# Fitting a minibinder to a Pseudomonas DUF3077 protein

The surface this binder covers is mostly helical, with nonpolar side chains set among charged and polar ones and short stretches of loop alongside. It belongs to a DUF3077 domain-containing protein from Pseudomonas. Every structure and binding outcome described here is computed, and none is measured.

The target sequence: MTDIAFLPEEAKQRWRDLTHAMAIMGLGHLARLYGQLEGYIMALLDFGRVTAPQGKQLLKAAADLFAQCRSEYLKHKQKPRRHIAGAVGERIEQSQRRSQRVC

The starting binder, 92 residues long: SLEKKFKRFMEMKKELIKLLKAFMKVKKNPDPETQKEFIKELEKFEKLMDKYRDDHEDFMYYMFQELKNISPENRELFDSFIELAKLMREDD

Folding the sequences together gives this model.
Amino acid sequence: MTDIAFLPEEAKQRWRDLTHAMAIMGLGHLARLYGQLEGYIMALLDFGRVTAPQGKQLLKAAADLFAQCRSEYLKHKQKPRRHIAGAVGERIEQSQRRSQRVC
Amino acid sequence: SLEKKFKRFMEMKKELIKLLKAFMKVKKNPDPETQKEFIKELEKFEKLMDKYRDDHEDFMYYMFQELKNISPENRELFDSFIELAKLMREDD
């Protein structure tokens, strides 16, 4: 987990959004999302929103994440999609019952 | 064709928006009715994703781009989209 506490809140949000997307949007869009993240970090550097060491740290973290995501996607390529409606519904129902009864 | 792909994307987008709204409702007001509606919409969306399997990754990226705007309304939809996408991936 990369420490991003030094970033402004909007930059933290953008970082989380893009890094989450890299992990879930699939191999076919991974490079494009990484490019968006890299471009955003370069903009932070260009506009003085981070120091040079901070920008270098972010760029390395992004590259490491790219390699990690690529490796995970290649391991799981073409895995059959499962029917998750029941499983997701059960998790939500279970959480909801606890919330409702405690209130 | 491009026109056919756009038509498929609009069909999937329409159902995904309904699903995300149902997801937000069940999170805010958990009860049997909101749970049933969410599951109903999720099953509909899963059928569409199966039907248009080859478009899945392109569609999810399209929706990421559509919802990433920072307006308050879009923000809640975007967060729900990411959360739901993570749940769907975790069963891989």

Each mutant is compared with the parent, the best design up to that point. Replacements are always in the binder.

1. With p.Tyr61Leu and p.Lys68Tyr, the mutant underperforms in silico. In the parent, helix 3 sets Tyr61 against target His29, Arg32 and Leu33 and hydrogen bonds it to Gln36, while Lys68 sits near the like-charged target Arg14. The mutant cannot be placed reliably. Leucine lacks both ring and hydroxyl, a plausible cost, though either replacement could be responsible.

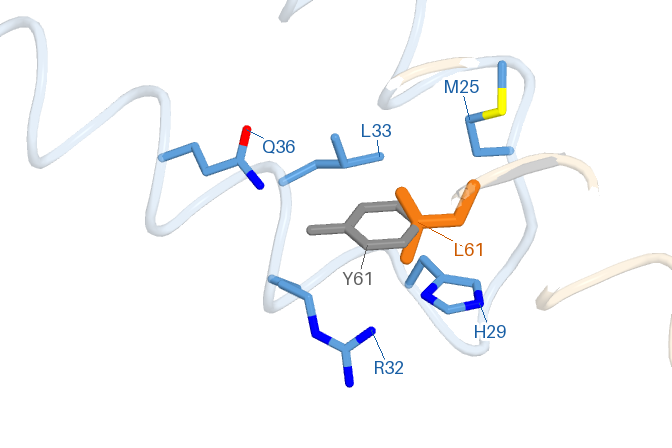
The p.Tyr61Leu mutant overlaid on the parent's pose near target His29, Arg32, Leu33 and Gln36, with the old side chain gray, the new one orange and target residues blue. Here and below, any dashes link polar atoms that lie close in one sampled model; a bond that most other predictions lack is treated as absent in the text.

2. Combining p.Asp58Leu and p.Met88Trp is predicted to impair binding. Asp58 in helix 3 hydrogen bonds to target His29, and Met88 in helix 4 rests on target Ile84. Leucine cannot make that bond and tryptophan may be too bulky, but the mutant's placement is too uncertain to tell which matters.

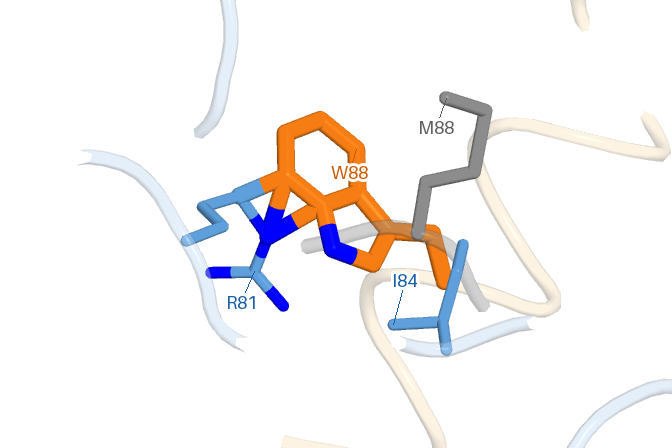
Binder p.Met88Trp beside target Arg81 and Ile84.

3. The mutant carrying p.Lys27Asn and p.Phe81Ala is less likely to bind, by the model. Lys27 in helix 1 only grazes target Gln96, whereas Phe81 in helix 4 lies against target Met25. No dependable arrangement emerges. Removing the ring's nonpolar surface seems the likelier cause.

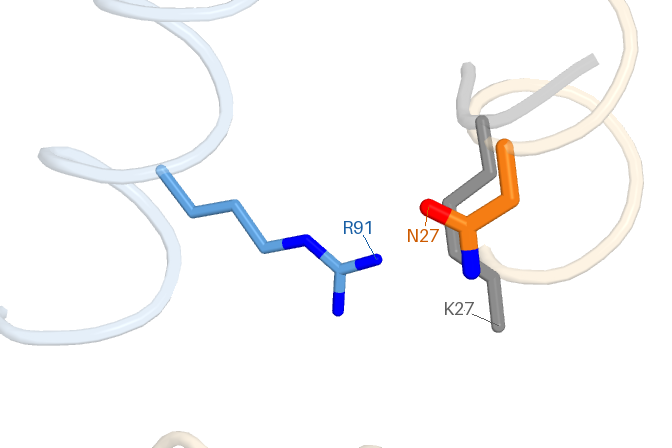
Binder p.Lys27Asn with target Arg91.

4. With p.Ala85Gly and p.Asp91Phe, both in helix 4, predicted affinity rises. Asp91 touched target Ile84; Phe91 lies against target Ala87 and Val88 and hydrogen bonds through its backbone to Arg82. Gly85 keeps little of alanine's contact with target Ile24, which binder Ile82 also leaves as the binder shifts. A ring probably suits the nonpolar patch better than a carboxylate, though glycine may contribute. Both replacements enter the parent.

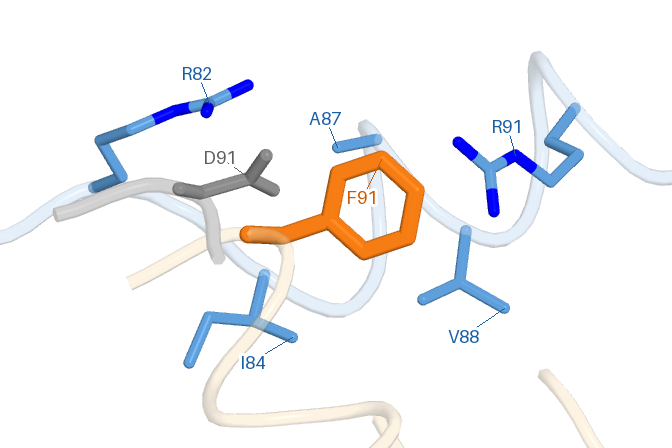
Binder p.Asp91Phe among target Arg82, Ile84, Ala87 and Val88.

5. The pairing of p.Leu42Val and p.Phe78Tyr is inferior by the score. In helix 2, the shorter Val42 keeps target Ala85 but loses Val88. In helix 4, Tyr78 retains the contact with target Asp17 and adds a hydrogen bond to it. The binder moves and gains contacts elsewhere, but these may not repay the lost nonpolar fit.

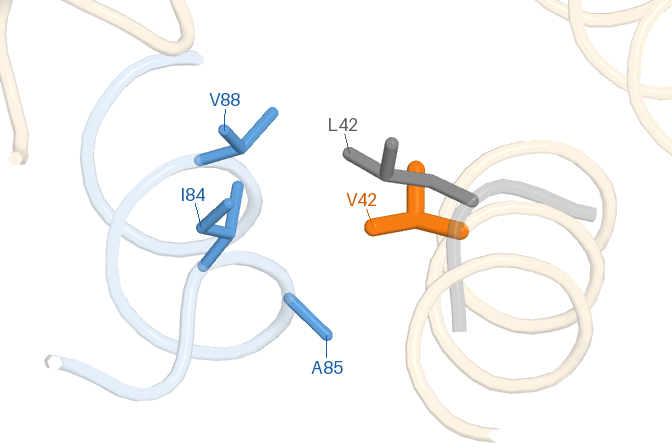
Binder p.Leu42Val facing target Ile84, Ala85 and Val88.

6. Introducing p.Lys68Leu and p.Ile82Phe makes predicted affinity fall. Leu68 meets target Arg14 and Asp17 without lysine's positive charge. In helix 4, Ile82 touched only target His20, while Phe82 also reaches Asp17, Ala21 and Ile24. The binder shifts, and its Asp50 bonds to target His83. These gains do not explain the decline.

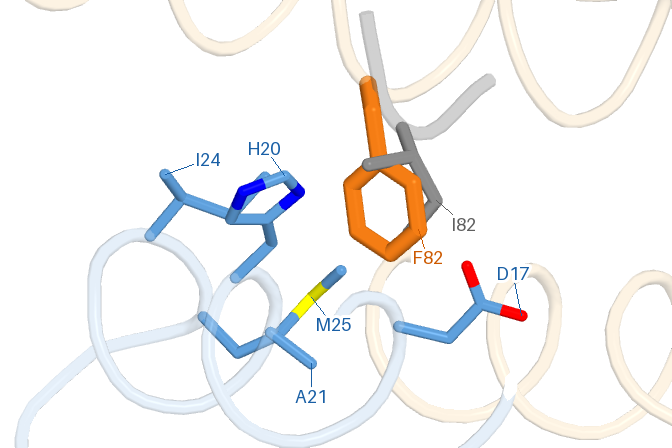
Binder p.Ile82Phe near target Asp17, His20, Ala21 and Ile24.

7. With p.Asp58Gln and p.Arg89Met, the mutant is far less likely to bind, by the model. Besides altering the partner of target His29, it removes a helix 4 arginine that touches target Ile24 and Tyr73 and hydrogen bonds to the Ile24 backbone. Methionine's side chain cannot donate that bond. The docking is uncertain, and the two effects cannot be separated.

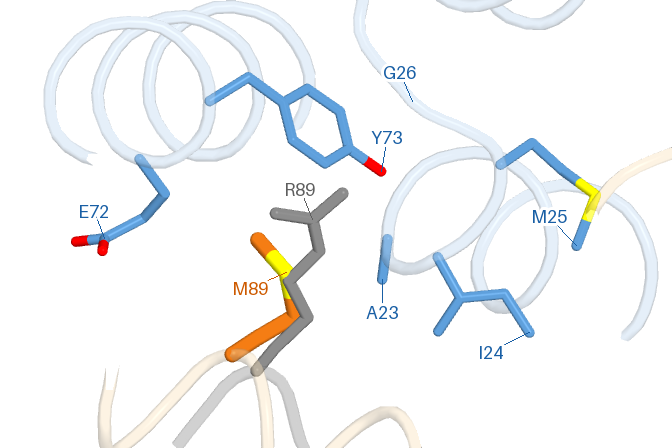
Binder p.Arg89Met near target Ile24 and Tyr73.

8. On its own, p.Ile82Lys is predicted to impair binding severely. Ile82 rests against target His20, and with lysine no trustworthy complex forms. Although target Asp17 is nearby, a charge is probably costly beside the nonpolar Ala21 and Ile24.

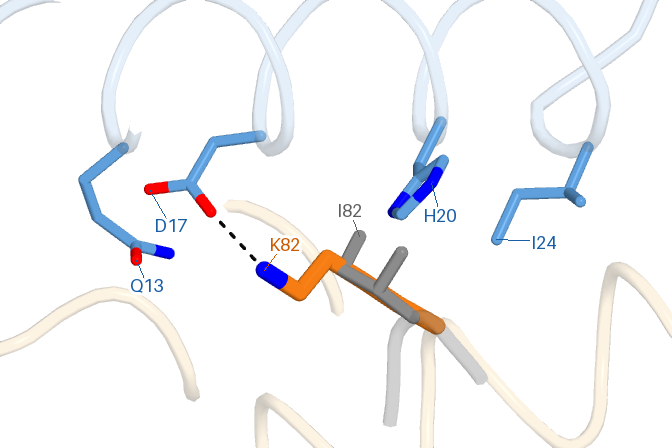
Binder p.Ile82Lys with target Gln13, Asp17, His20 and Ile24.

9. Together, p.Arg75Ala and p.Phe91Leu send predicted affinity sharply down. Arg75 in helix 4 touches target Gln13 and forms a salt bridge with Asp17, which alanine cannot do. Leucine offers target Ala87 and Val88 less surface than Phe91. Either loss could explain why the model finds no convincing placement.

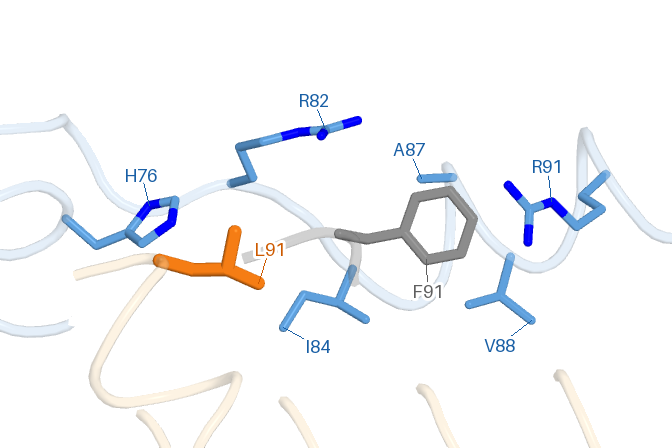
The p.Phe91Leu mutant overlaid on the parent's pose near target Arg82, Ile84, Ala87 and Val88.

10. A mutant with p.Tyr61Ser and p.Phe78Asn underperforms badly in silico. Small polar groups replace two rings, one against target His29, Arg32 and Leu33, the other against Asp17, and the binder's position becomes uncertain. Serine has a hydroxyl but is probably too short to reach target Gln36. As in mutant 1, a second replacement obscures the cost of losing Tyr61.

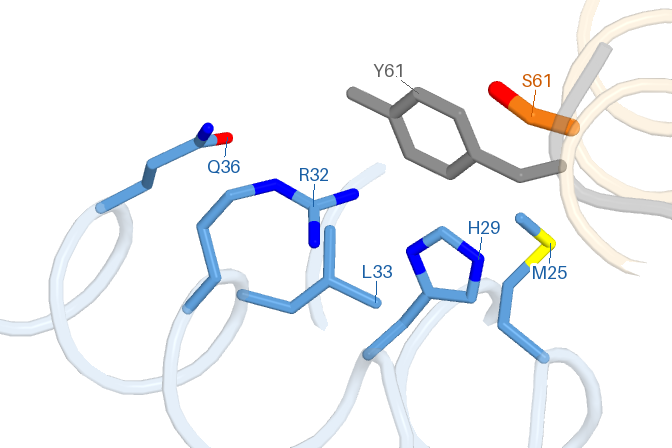
Binder p.Tyr61Ser facing target His29, Arg32, Leu33 and Gln36.

11. The combination of p.Arg89Gly and p.Phe91Tyr is far inferior by the score. Glycine removes the side chain that holds target Ile24 and Tyr73 and may loosen helix 4. Tyrosine brings a polar hydroxyl toward target Ala87 and Val88. Without a reliable structure, both explanations remain tentative.

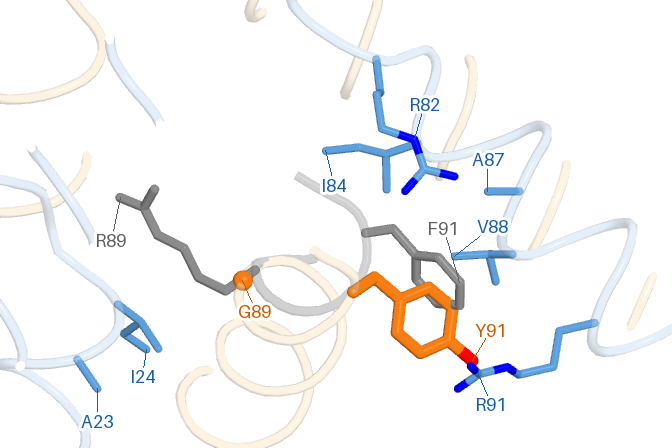
The p.Phe91Tyr and p.Arg89Gly mutant overlaid on the parent's pose near target Ile24, Ala87 and Val88.

12. Taken alone, p.Lys68Leu is predicted to improve binding. Leucine only brushes target Arg14 and Asp17, so the benefit plausibly comes from ending lysine's repulsion with Arg14. The binder also shifts, and its Asp50 again bonds to target His83. This points to Phe82 as the burden in mutant 6, at least in that setting. Leu68 is carried forward.

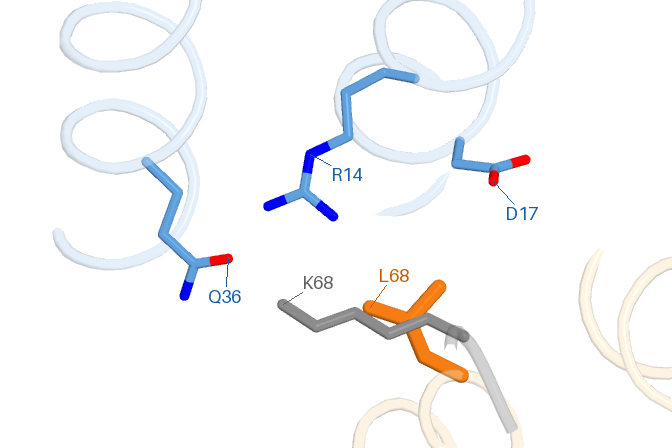
Binder p.Lys68Leu near target Arg14, Asp17 and Gln36.

13. With p.Phe64Tyr and p.Asp92Met, the mutant outperforms in silico. Tyr64 in helix 3 covers target Ala21, Met25 and Leu33 just as phenylalanine did. The terminal Met92, like the aspartate before it, hardly reaches target His76. Binder Gln35 trades a hydrogen bond to target Gln96 for one to the Gly89 backbone. The contacts offer no clear reason for the gain, and both replacements are kept.

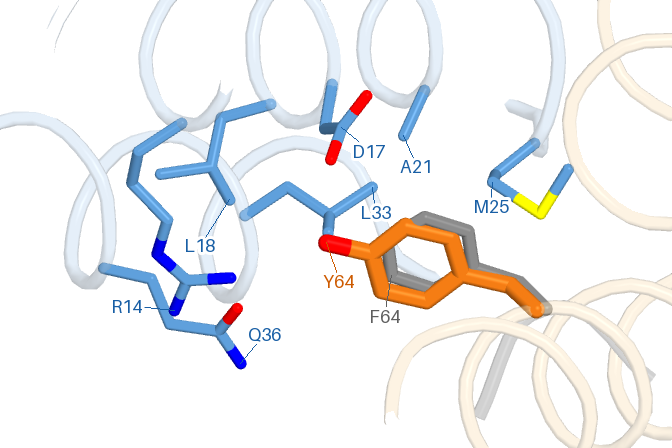
Binder p.Phe64Tyr against target Ala21, Met25 and Leu33.

14. The mutant with p.Phe78Leu and p.Ile82Phe is more likely to bind, by the model. Leu78 largely withdraws from target Asp17, while Phe82 extends beyond target His20 to Asp17 and Ala21. Binder Phe81 gains target Ile24, and binder His56 gains contact with target Arg81. Positions 78 and 82 are one helical turn apart, so leucine may make room for a ring that was crowded in mutant 6, although positions 64 and 92 have also changed since then. The pair joins the parent.

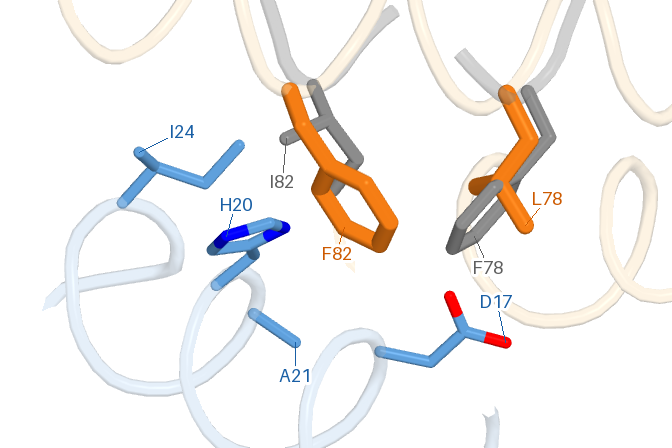
Binder p.Ile82Phe and p.Phe78Leu beside target Asp17, His20, Ala21 and Ile24.

15. With p.Leu19Thr and p.Met88Ile, predicted affinity is essentially unchanged. Position 19 in helix 1 has no consistent target contact either way, and Ile88 rests on target Ile84 as methionine did, suggesting that either nonpolar side chain serves. Binder Ile39 gains target Val88, while binder His56 and Glu57 each lose a contact. The parent is retained.

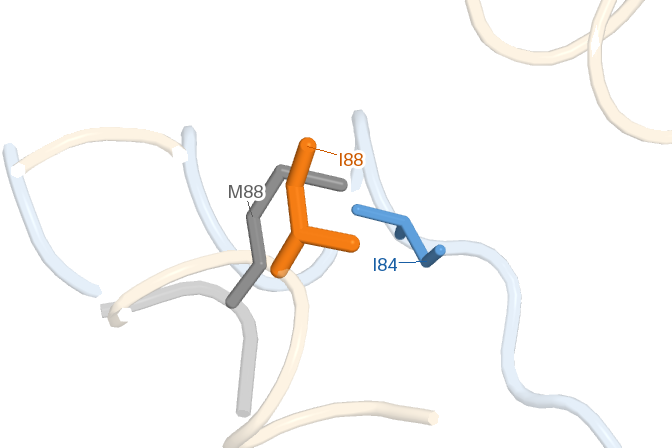
Binder p.Met88Ile next to target Ile84.

16. The single replacement p.Ile39Leu performs about equally in silico. In helix 2, Ile39 touches target Gly89, and leucine adds Val88 and Ile92. However, binder Pro30 loses target Gln96, and binder Gln35 gives up target Gly89 and Glu93 while regaining its bond to Gln96. The changes appear to cancel, and Ile39 stays.

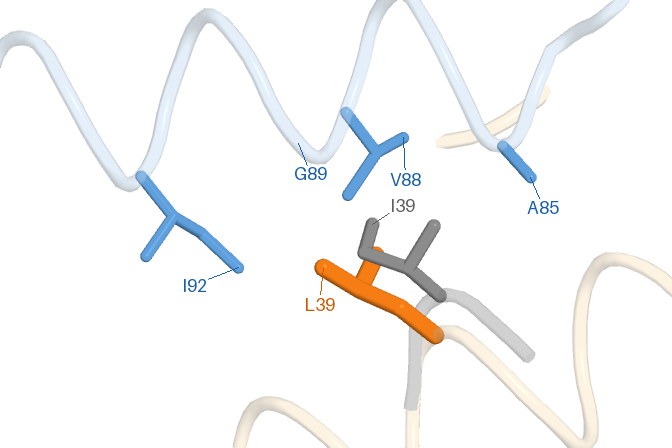
Binder p.Ile39Leu near target Ala85, Val88, Gly89 and Ile92.

The best design overall is mutant 14, carrying p.Phe64Tyr, p.Lys68Leu, p.Phe78Leu, p.Ile82Phe, p.Ala85Gly, p.Asp91Phe and p.Asp92Met. It is predicted to bind far better than the starting design, with a confidently modelled interface.

Its sequence: SLEKKFKRFMEMKKELIKLLKAFMKVKKNPDPETQKEFIKELEKFEKLMDKYRDDHEDFMYYMYQELLNISPENRELLDSFFELGKLMREFM

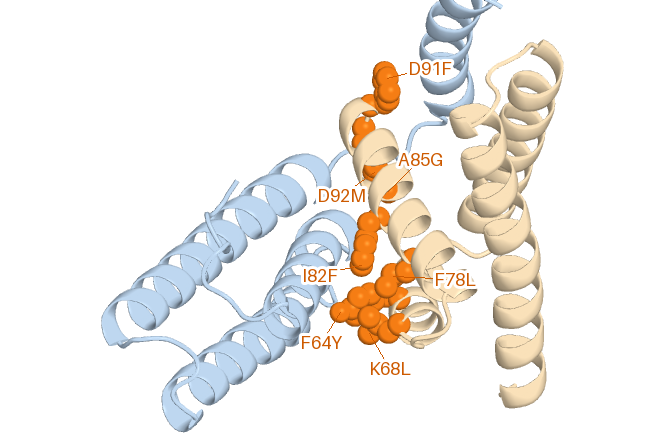
The final complex, with the target pale blue, the binder pale orange and side chains that differ from the start shown as orange spheres.

For this target, the predictions favor nonpolar cover over two patches. Binder Tyr64, Phe81 and Phe82 cover the patch formed by target His20, Ala21, Ile24, Met25 and Leu33. Binder Phe38, Leu42, Leu87, Phe91 and a methionine or isoleucine at 88 cover the one running from target Ile84 to Ile92. Opposite target Arg14, an uncharged leucine at binder position 68 is preferred to lysine.

The predictions also favor keeping the polar links: binder Asp58 to target His29, Tyr61 to Gln36, Arg75 to Asp17, and Arg89 to the Ile24 backbone. Every mutant that replaces one of these binder residues fares worse, although each carries a second replacement. Binder Glu46 and Glu57 add acidic side chains that bond to the target backbone. The model argues against lysine at binder position 82 and, more tentatively, against shrinking Leu42 or Phe81 or placing rings at both 78 and 82.